# Mutating an antibody Fv against an Aureobasidium inhibitor I9 domain

The surface covered by this antibody consisted mostly of strands and adjoining loops, with a mix of polar, charged and hydrophobic side chains. It belonged to an inhibitor I9 domain-containing protein from Aureobasidium.

Target sequence: MPSINVSLKEGADASQLDSAKKQVTEQGGKITTEFKLIKGFTAEFPEDKVHTLSSNDHINVENDGEVRTQ

Starting Fv: VH: QVQLVQSGAEVKKPGASVKVSCKASGYTFTDYILNWVRQATGQGLEWMGGMNVEDDETGYAQKFQGRVTMTTNTAISTAYMELSSLRSEDTAVYYCVRLGQGSGSTLLHYWFDPWGQGTLVTVSS VL: QSVLTQPPSASGTPGQRVTISCSGSSSNIGRNRASWYQQLPGTAPKLLIYSANKRPSGVPDRFSGSKSGTSASLAIGGLQSEDEADYYCAALDISEDELYVFGGGTRLTVL

Structure prediction before any mutation:
């Protein structure tokens, strides 16, 4: 299943993370892990779903998958 | 320059406690999570726990629950790790380490940078 | 047991390319990106690779990282005598609590 990692950027308000969680669930994704120390979470989407979450001034969004050498 | 400078070596007897300090400089102390990692002689690295300095949330490895306390004094940008009920197997170098946030598209909390210089704690009778 | 498995040793001669593996699971490397640390004798570990394949400033580009499935790999090209050190992989493990797990370490010898 496609997965993403979402984190709160330095200085961003915690409500931005809550908004990101809501966007995940509204797009048919599932929050799989929420971190207490770290302000972030992981989520999974069904393979037939395309999500529109992207990084902005408040959150980092990263797809979880193959990482090739640079 | 981001730096973590730790207190000096300690020698303790079994049953005692130790409190190691870690002074941070070169960055906004409250923006990052500070972690503690230990390494017994000739052994690998072992994560002990961390503290989110902004909201005082802690997370401890289960092995250390009940024996470890992590605190901060934000006025002097200093973190502390206290380990109680020491045993000989607690003899190790203790590192404080910042959970790094890189620029660009990096994920939160996946790497440790920088590391403190380490504090040797020797527990012997 | 270490959650992340590394070979206990590796070796090469100057100029060779050496790889060090780090085998994890779906709860760590399968879902998260690994980082790598170099520990020279008698010193603290130093960040070598973050976010699976990125180098911090000051790390030569002969060091590279990758991940595939539940495994991460560190490659050192153009091996030099100063590369003789212990190497550790690390990752967040999301199976239960917030856990940072390390591999058992690989001692690299340059012959």
């Amino acid at each position: 299943m496609p997965s993403i990692n979402v984190s709160l950027k330095e200085g961003a308000d915690a409500s931005q993370l809550d908004s990101a969680k809501k966007q995940v669930t509204e797009q048919g994704g599932k929050i799989t892990t929420e971190f207490k120390l770290i302000k972030g979470f992981t989520a999974e989407f069904p393979e037939d779903k395309v999500h529109t979450l992207s990084s902005n001034d408040h959150i980092n969004v990263e797809n979880d998958g193959e990482v090739r050498t640079q | 320059q981001v730096q973590l400078v730790q207190s000096g070596a300690e020698v303790k007897k079994p049953g005692a406690s130790v409190k190691v300090s870690c002074k941070a400089s070169g960055y906004t102390f409250t923006d990052y999570i500070l972690n503690w990692v230990r390494q017994a002689t000739g052994q690998g690295l072992e994560w002990m726990g961390g503290m989110n300095v902004e909201d005082d949330e802690t997370g401890y490895a289960q092995k250390f629950q009940g024996r470890v306390t992590m605190t901060t004094n934000t006025a002097i940008s200093t973190a502390y790790m206290e380990l109680s009920s020491l045993r000989s197997e607690d003899t190790a170098v203790y590192y404080c380490v910042r959970l790094g946030q890189g620029s660009g598209s990096t994920l939160l909390h996946y790497w440790f940078d920088p590391w403190g210089q380490g504090t040797l704690v020797t527990v012997s009778s | 047991q270490s959650v992340l498995t590394q070979p206990p040793s590796a070796s090469g001669t100057p100029g060779q390319r050496v790889t060090i593996s780090c085998s994890g699971s779906s709860s760590n490397i399968g879902r998260n990106r690994a980082s790598w640390y170099q520990q020279l004798p008698g010193t603290a570990p130093k960040l070598l690779i973050y976010s699976a394949n990125k180098r911090p400033s000051g790390v030569p580009d002969r060091f590279s990282g990758s991940k595939s499935g539940t495994s991460a790999s560190l490659a050192i090209g153009g091996l030099q005598s100063e590369d003789e050190a212990d190497y550790y992989c690390a990752a967040l493990d999301i199976s239960e609590d917030e856990l940072y797990v390390f591999g058992g370490g690989t001692r690299l010898t340059v012959l």

All structures and binding changes here were computed, not measured. H: and L: mark the antibody's heavy and light chains, and target residues have no prefix. Numbering is sequential along each chain. Each trial was built on the incumbent, the best design up to that point.

## Trial 1: H:L99→I / L:N53→Q

These conservative mutations fell in CDR-H3 and CDR-L2. The starting Fv could not be placed reliably on the target, so its contacts were unknown. The pair seemed to leave predicted affinity where it was.

The longer amide of L:Q53 lay against V67 and hydrogen-bonded to Q70, while H:I99 made no lasting contact. The new interactions brought no evident benefit, and the starting design remained the incumbent.

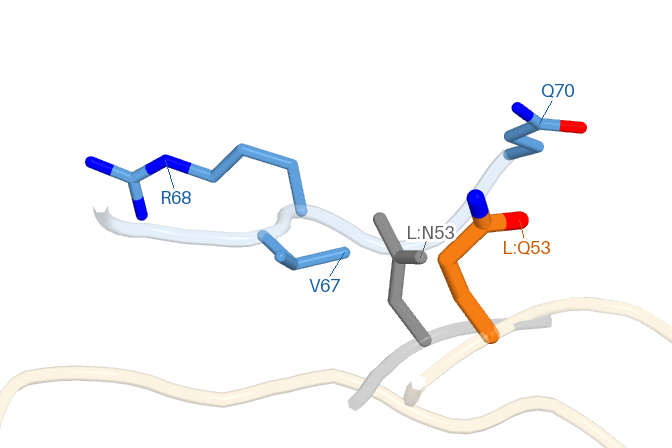
L:N53→Q near V67, R68 and Q70, with the old side chain gray, the new one orange and target residues blue. The close-ups each come from a single predicted structure, whose polar contacts are dashed; the description keeps to bonds found in a majority of the models.

## Trial 2: H:T58→N / L:G30→R

An amide replaced a CDR-H2 threonine, and a long cation replaced a CDR-L1 glycine, neither of which had known partners. Predicted affinity stood level with the incumbent's. The binding mode stayed unresolved, leaving no contacts to interpret, and both mutations were dropped.

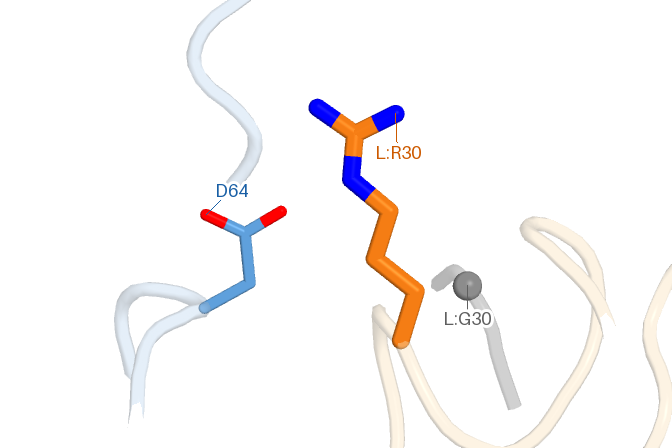
L:G30→R shown with target D64.

## Trial 3: H:Y32→L / L:E98→F

CDR-H1 gave up an aromatic ring and CDR-L3 traded an acid for one, again at sites with undefined contacts. The computed outcome for binding was no change. A more hydrophobic CDR-L3 did not settle the Fv's position in this pairing, and neither mutation was kept.

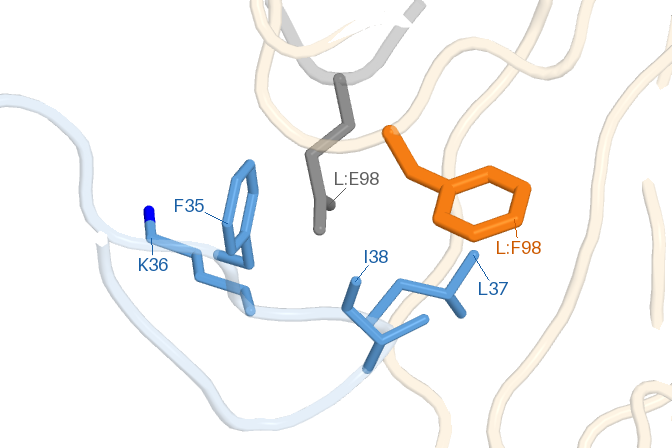
L:E98→F shown with target F35, K36, L37 and I38.

## Trial 4: H:L108→T / L:S51→N

A CDR-H3 leucine became smaller and more polar, and a CDR-L2 serine became an amide. Neither had assignable contacts. Modelled affinity appeared unmoved. There was still no trustworthy arrangement of the complex, and the pair was set aside.

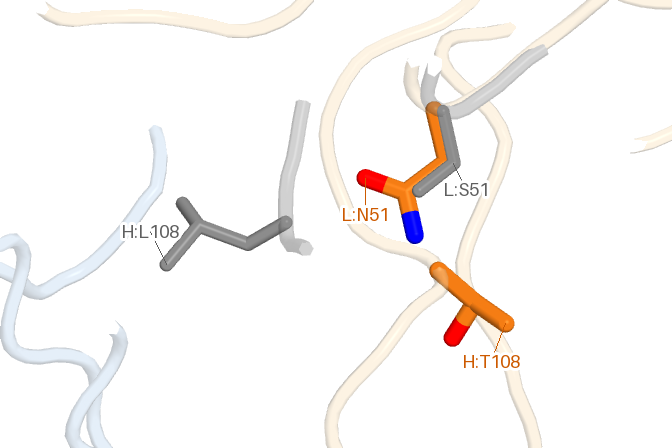
H:L108→T / L:S51→N, with the old binder laid onto the new pose and no target residue near enough to draw.

## Trial 5: H:L107→A

The neighbouring CDR-H3 leucine, its partners also unknown, was trimmed to a methyl group. Expected affinity stood level with the incumbent's. Removing this bulk was not enough to define a binding mode, so the starting design stayed.

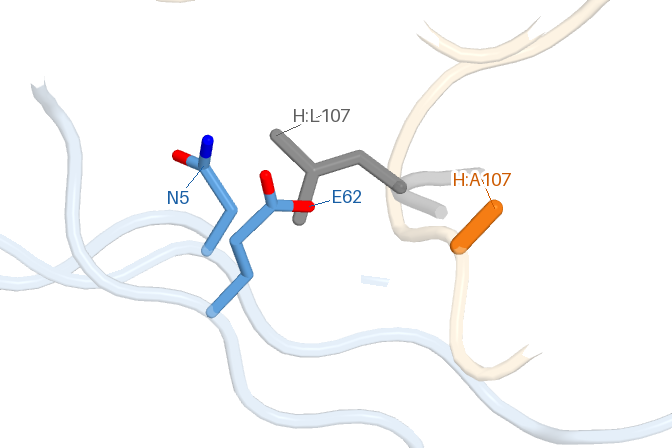
H:L107→A shown with target N5 and E62.

## Trial 6: H:L107→A / L:N32→S

The same alanine was combined with a shorter polar residue in CDR-L1, on a parent that still had no defined contacts. The predicted outcome for binding was an improvement, and the pair became the incumbent.

The complex now took a definite shape, with H:A107 nestled against N5, V6 and N60. A small side chain plausibly let the loop approach these strands closely. Since alanine alone had not helped, L:S32 evidently mattered despite having no persistent target contact, perhaps through the conformation of CDR-L1. Whether serine would have sufficed alone was not tested.

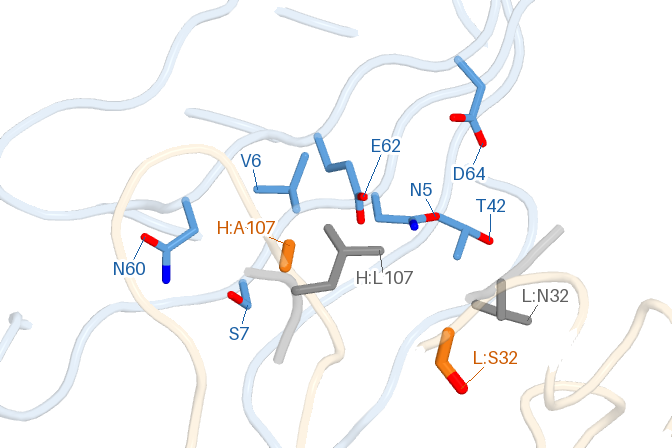
H:L107→A / L:N32→S with target residues including N5, V6, S7 and N60.

## Trial 7: H:L108→F / L:R31→Y

H:L108 had rested on N5 and F35. In CDR-L1, L:R31 had touched T42 and hydrogen-bonded to S3, N5 and the I4 backbone. The aromatic replacements seemed to leave predicted affinity unchanged.

The Fv shifted, setting H:F108 against N5 to S7 and N60 to E62, while L:Y31 bonded to N5 and met F35 and T42. H:D31 reached E10, but H:A107 left N5 and V6, and H:Q101 lost its bond to the L8 backbone. Gains and losses may have cancelled, and the incumbent stayed.

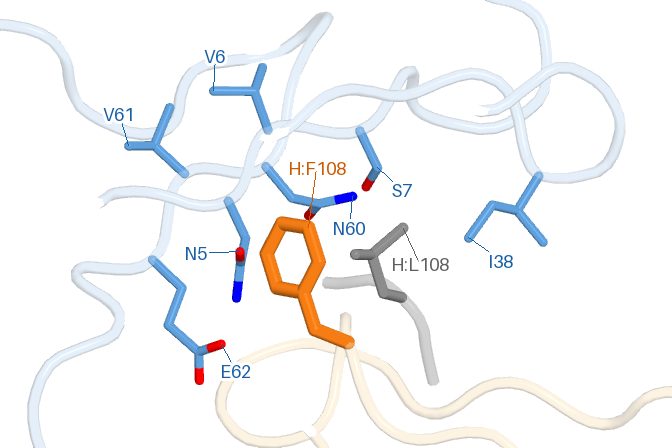
H:L108→F with target residues including N5, S7, N60 and E62.

## Trial 8: H:L108→F

Phenylalanine alone now replaced the leucine lying on N5 and F35. Computed affinity stood level with the incumbent's.

The ring additionally reached S7, I38, F41 and T42, and L:L99 met L37. However, L:E98 lost its hold on F35 and K36. The site apparently had room for an aromatic group, at a cost elsewhere, and the mutation was not adopted.

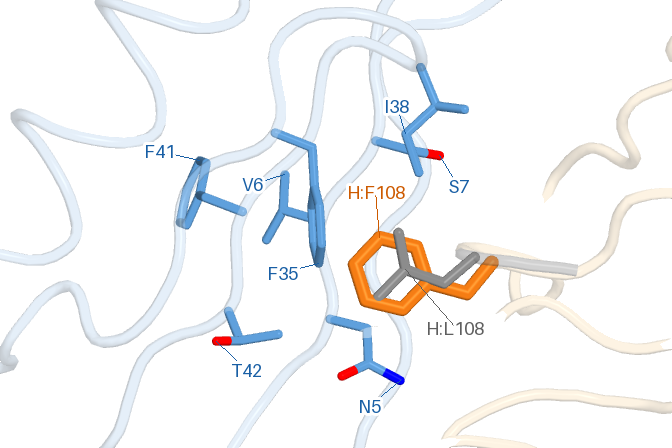
H:L108→F with target residues including F35, I38, F41 and T42.

## Trial 9: H:L108→I

The same leucine, beside N5 and F35, was exchanged for its isomer. The modelled outcome for binding was a decline, so leucine stayed.

The Fv could no longer be positioned reliably, leaving no contacts to explain the result. Isoleucine branches next to the backbone, whereas leucine and the tolerated phenylalanine branch farther out. That difference may have disturbed the loop.

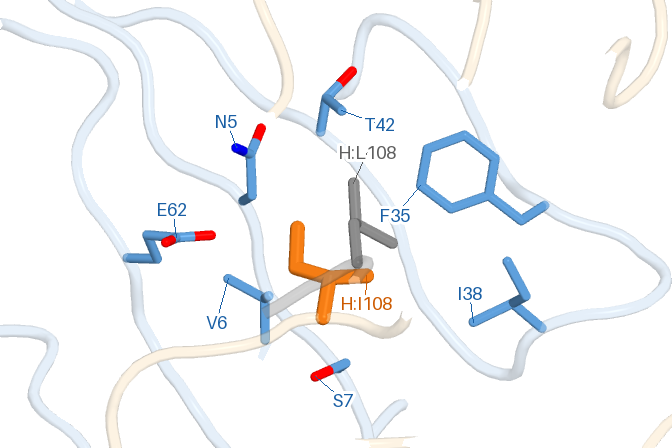
H:L108→I with target residues including N5, F35 and T42.

## Trial 10: H:G100→R

This CDR-H3 glycine had made no consistent contact with the target. Arginine appeared to leave predicted affinity higher, and it was carried forward.

H:R100 formed a salt bridge with E10 in a target loop. Next door, H:Q101 gained packing and a backbone hydrogen bond with E10, while the H:A107 backbone bonded to S7. Pairing a long cation with this acid probably anchored CDR-H3, outweighing the contacts lost from H:L108 to F35 and from L:E98 to F35 and K36.

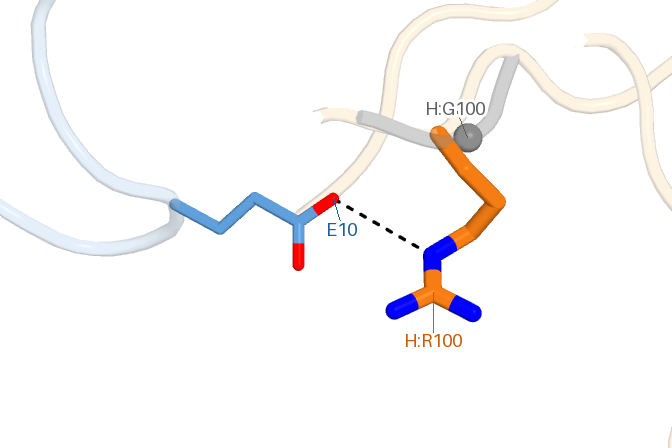
H:G100→R shown with target E10.

## Trial 11: H:S105→G / H:L108→F

Within CDR-H3, H:S105 had only grazed S55, V61 and E62, and H:L108 now leaned on N5 alone. Predicted affinity after both mutations stood level with the incumbent's.

The ring added F35, F41 and T42, while glycine stayed peripheral. The adjacent H:G104 lost its backbone bonds to S55 and N60, so a looser loop may have offset the added packing. The pair was dropped.

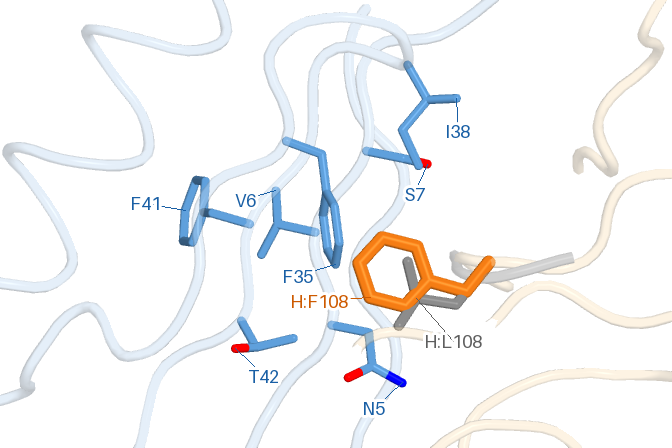
H:L108→F with target residues including N5, F35, F41 and T42.

## Trial 12: H:R100→Y / H:Q101→T

H:R100 had supplied the E10 salt bridge, and H:Q101 had hydrogen-bonded to S7, E10 and the L8 backbone. The predicted result of replacing both was weaker binding, and they were restored.

Neither new residue held on to the target, and H:G102 and H:G104 lost backbone bonds too. Fresh contacts with E62, F35 and K36 did not compensate. Tyrosine lacked arginine's charge and threonine lacked glutamine's reach, which likely undid the polar network, though their shares could not be separated.

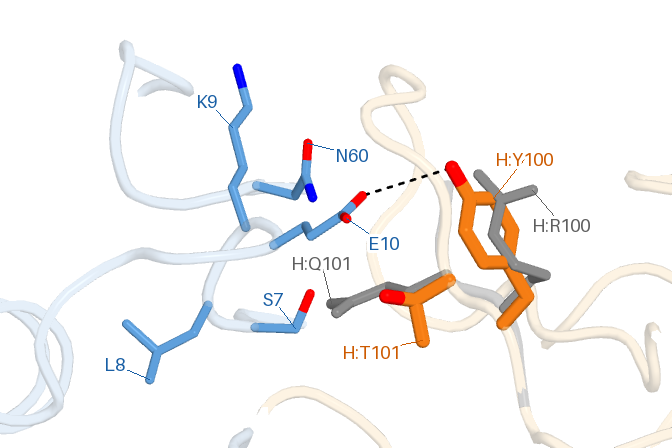
H:R100→Y / H:Q101→T with target S7, L8, K9, E10 and N60.

## Trial 13: H:Y32→H / L:L92→A

H:Y32 in CDR-H1 had lain against E10, and L:L92 in CDR-L3 against I38. Shrinking both seemed to leave modelled affinity lower, so neither mutation was kept.

Histidine still met E10, but alanine fell short of I38. L:R31 also lost its N5 hydrogen bond and T42 contact, and L:L99 left F35. Poorer hydrophobic coverage was a plausible cause, although histidine could have contributed.

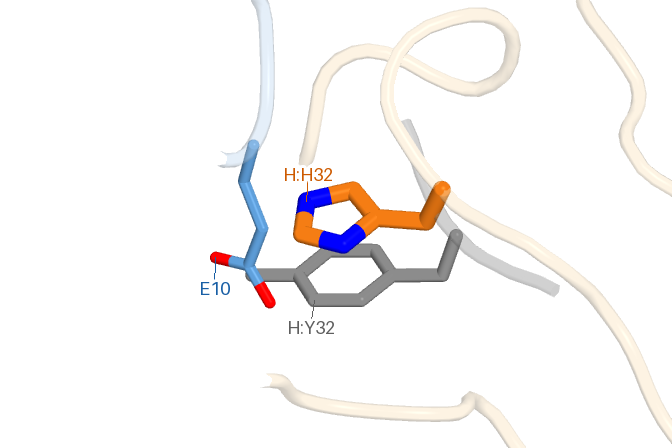
H:Y32→H shown with target E10.

## Trial 14: H:S105→V

Valine replaced the CDR-H3 serine that skimmed S55, V61 and E62. Expected affinity stood level with the incumbent's, and serine stayed. Valine merely brushed E62. Together with the earlier glycine, this suggested a position too lightly engaged for its side chain to matter much.

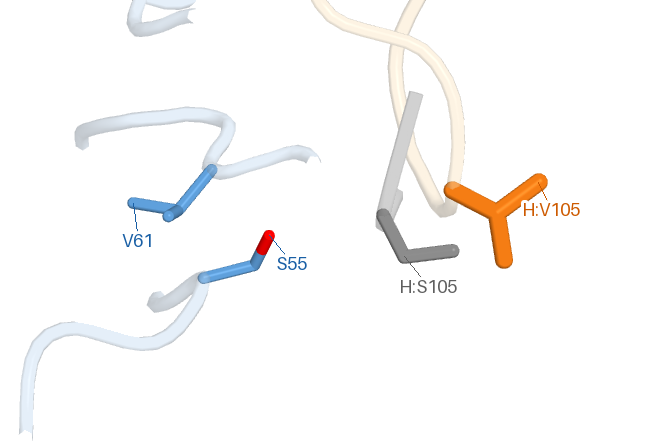
H:S105→V shown with target S55 and V61.

## Trial 15: H:N52→D / H:L108→Q

H:N52 in CDR-H2 had hydrogen-bonded to the L37 backbone, and H:L108 had touched N5. The computed outcome for binding was a decline, and the pair was discarded.

Aspartate gained a salt bridge to K39 but gave up the backbone bond. Glutamine still met N5, yet H:A107 slipped off N5 and V6, and H:G104 lost its bond to S55. Either the missing amide in CDR-H2 or the added polarity in CDR-H3 could have been responsible.

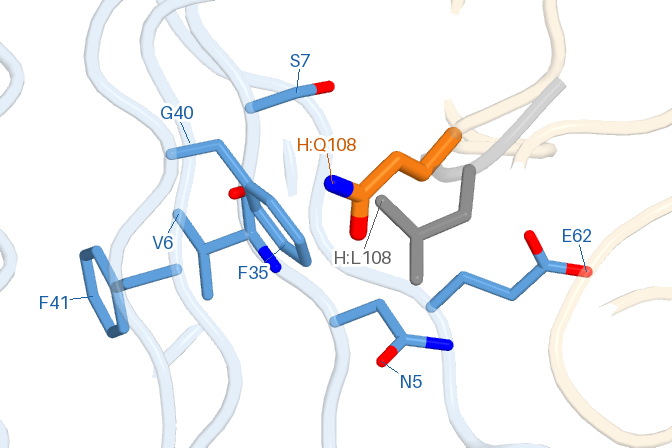
H:L108→Q with target residues including N5, V6, S7 and F35.

## Trial 16: H:E57→Q

This CDR-H2 glutamate had sat against K36. Neutralizing it appeared to leave predicted affinity where it was. Glutamine preserved the contact, and H:L108 regained F35. The charge therefore seemed to contribute little despite the nearby lysine, and the incumbent was retained.

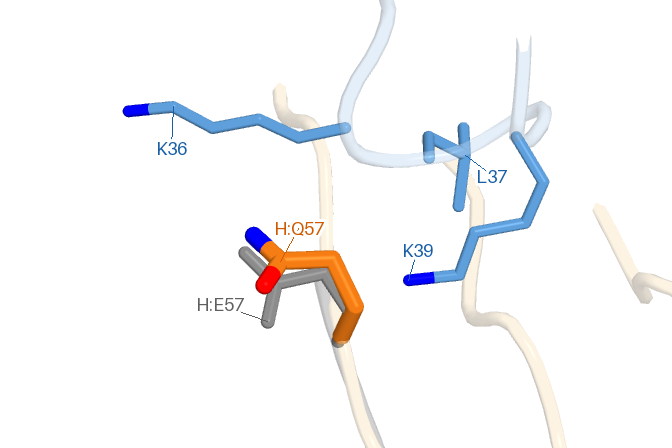
H:E57→Q shown with target K36, L37 and K39.

## Trial 17: H:L108→F / L:R33→Y

H:L108 had contacted N5, while L:R33 in CDR-L1 had leaned on V67. Predicted affinity after the mutations stood above the incumbent's, and both were adopted.

The phenyl ring spread across N5, V6, S7, F35, I38 and T42, whereas L:Y33 found no stable partner on the target. H:Q101 gained a bond to the E10 backbone, although H:G104 lost its bond to N60 and L:R31 left T42. Phenylalanine had brought no gain in earlier backgrounds, which pointed to the tyrosine or the combination. The contacts did not reveal how tyrosine might have helped.

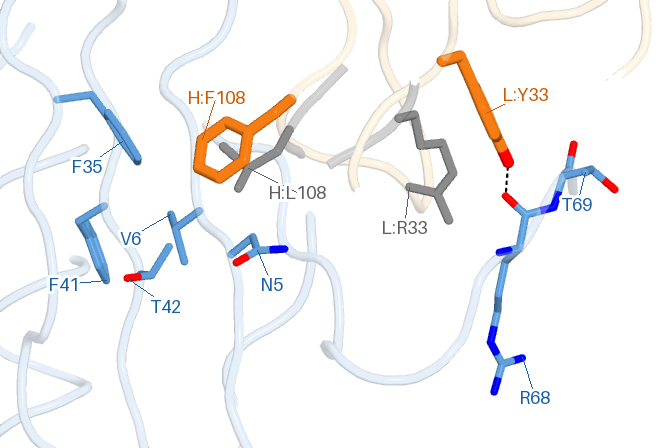
H:L108→F / L:R33→Y with target residues including N5, F35, T42, R68 and T69.

## Trial 18: H:I33→V / L:Y100→F

H:I33 in CDR-H1 had pressed on L37 and I38, while L:Y100 in CDR-L3 had scarcely reached I38. One lost a methyl group and the other a hydroxyl. The modelled outcome for binding was an improvement, and both mutations were kept.

L:F100 now sat against I38, H:V33 retained L37, and framework residue H:W47 also reached L37. H:F108 lost its I38 contact. The trimmed side chains may have seated this hydrophobic loop more snugly between the antibody chains, but neither was tested alone.

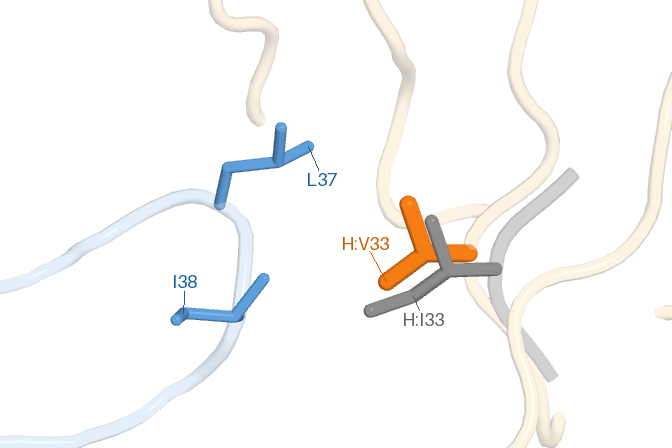
H:I33→V shown with target L37 and I38.

## The resulting design

The best design came from trial 18 and carried H:I33→V / H:G100→R / H:L107→A / H:L108→F / L:N32→S / L:R33→Y / L:Y100→F. Its predicted binding was far better than the starting Fv's, with moderate confidence in the modelled interface.

Final Fv: VH: QVQLVQSGAEVKKPGASVKVSCKASGYTFTDYVLNWVRQATGQGLEWMGGMNVEDDETGYAQKFQGRVTMTTNTAISTAYMELSSLRSEDTAVYYCVRLRQGSGSTAFHYWFDPWGQGTLVTVSS VL: QSVLTQPPSASGTPGQRVTISCSGSSSNIGRSYASWYQQLPGTAPKLLIYSANKRPSGVPDRFSGSKSGTSASLAIGGLQSEDEADYYCAALDISEDELFVFGGGTRLTVL

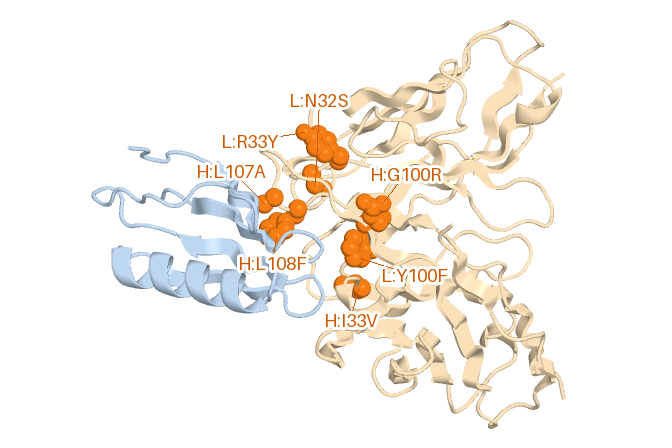
The whole final complex, with the target pale blue, the binder pale orange and side chains differing from the start as orange spheres.

## What this target wants from a binder

At E10, the predictions favored a long cation, H:R100, beside a glutamine, H:Q101, that could hydrogen-bond to S7 and the nearby backbone. Along N5 to S7, they favored small H:A107 followed by aromatic H:F108. Each of those was adopted only together with a CDR-L1 mutation, L:N32→S and L:R33→Y respectively.

Around L37 and I38, the favored surface was hydrophobic, formed by H:V33, H:W47, H:Y110, L:L92, L:L99 and L:F100. At its edge, H:N52 bonded to the L37 backbone, H:D55 paired with K39, and L:I94 covered F35.

The predictions disfavored isoleucine at H:108. Paired mutations also argued against stripping the polar contacts of H:R100 and H:Q101, shrinking H:Y32 and L:L92 together, or combining an acid at H:52 with glutamine at H:108. The substitutions tried at H:105 and H:57 made little predicted difference.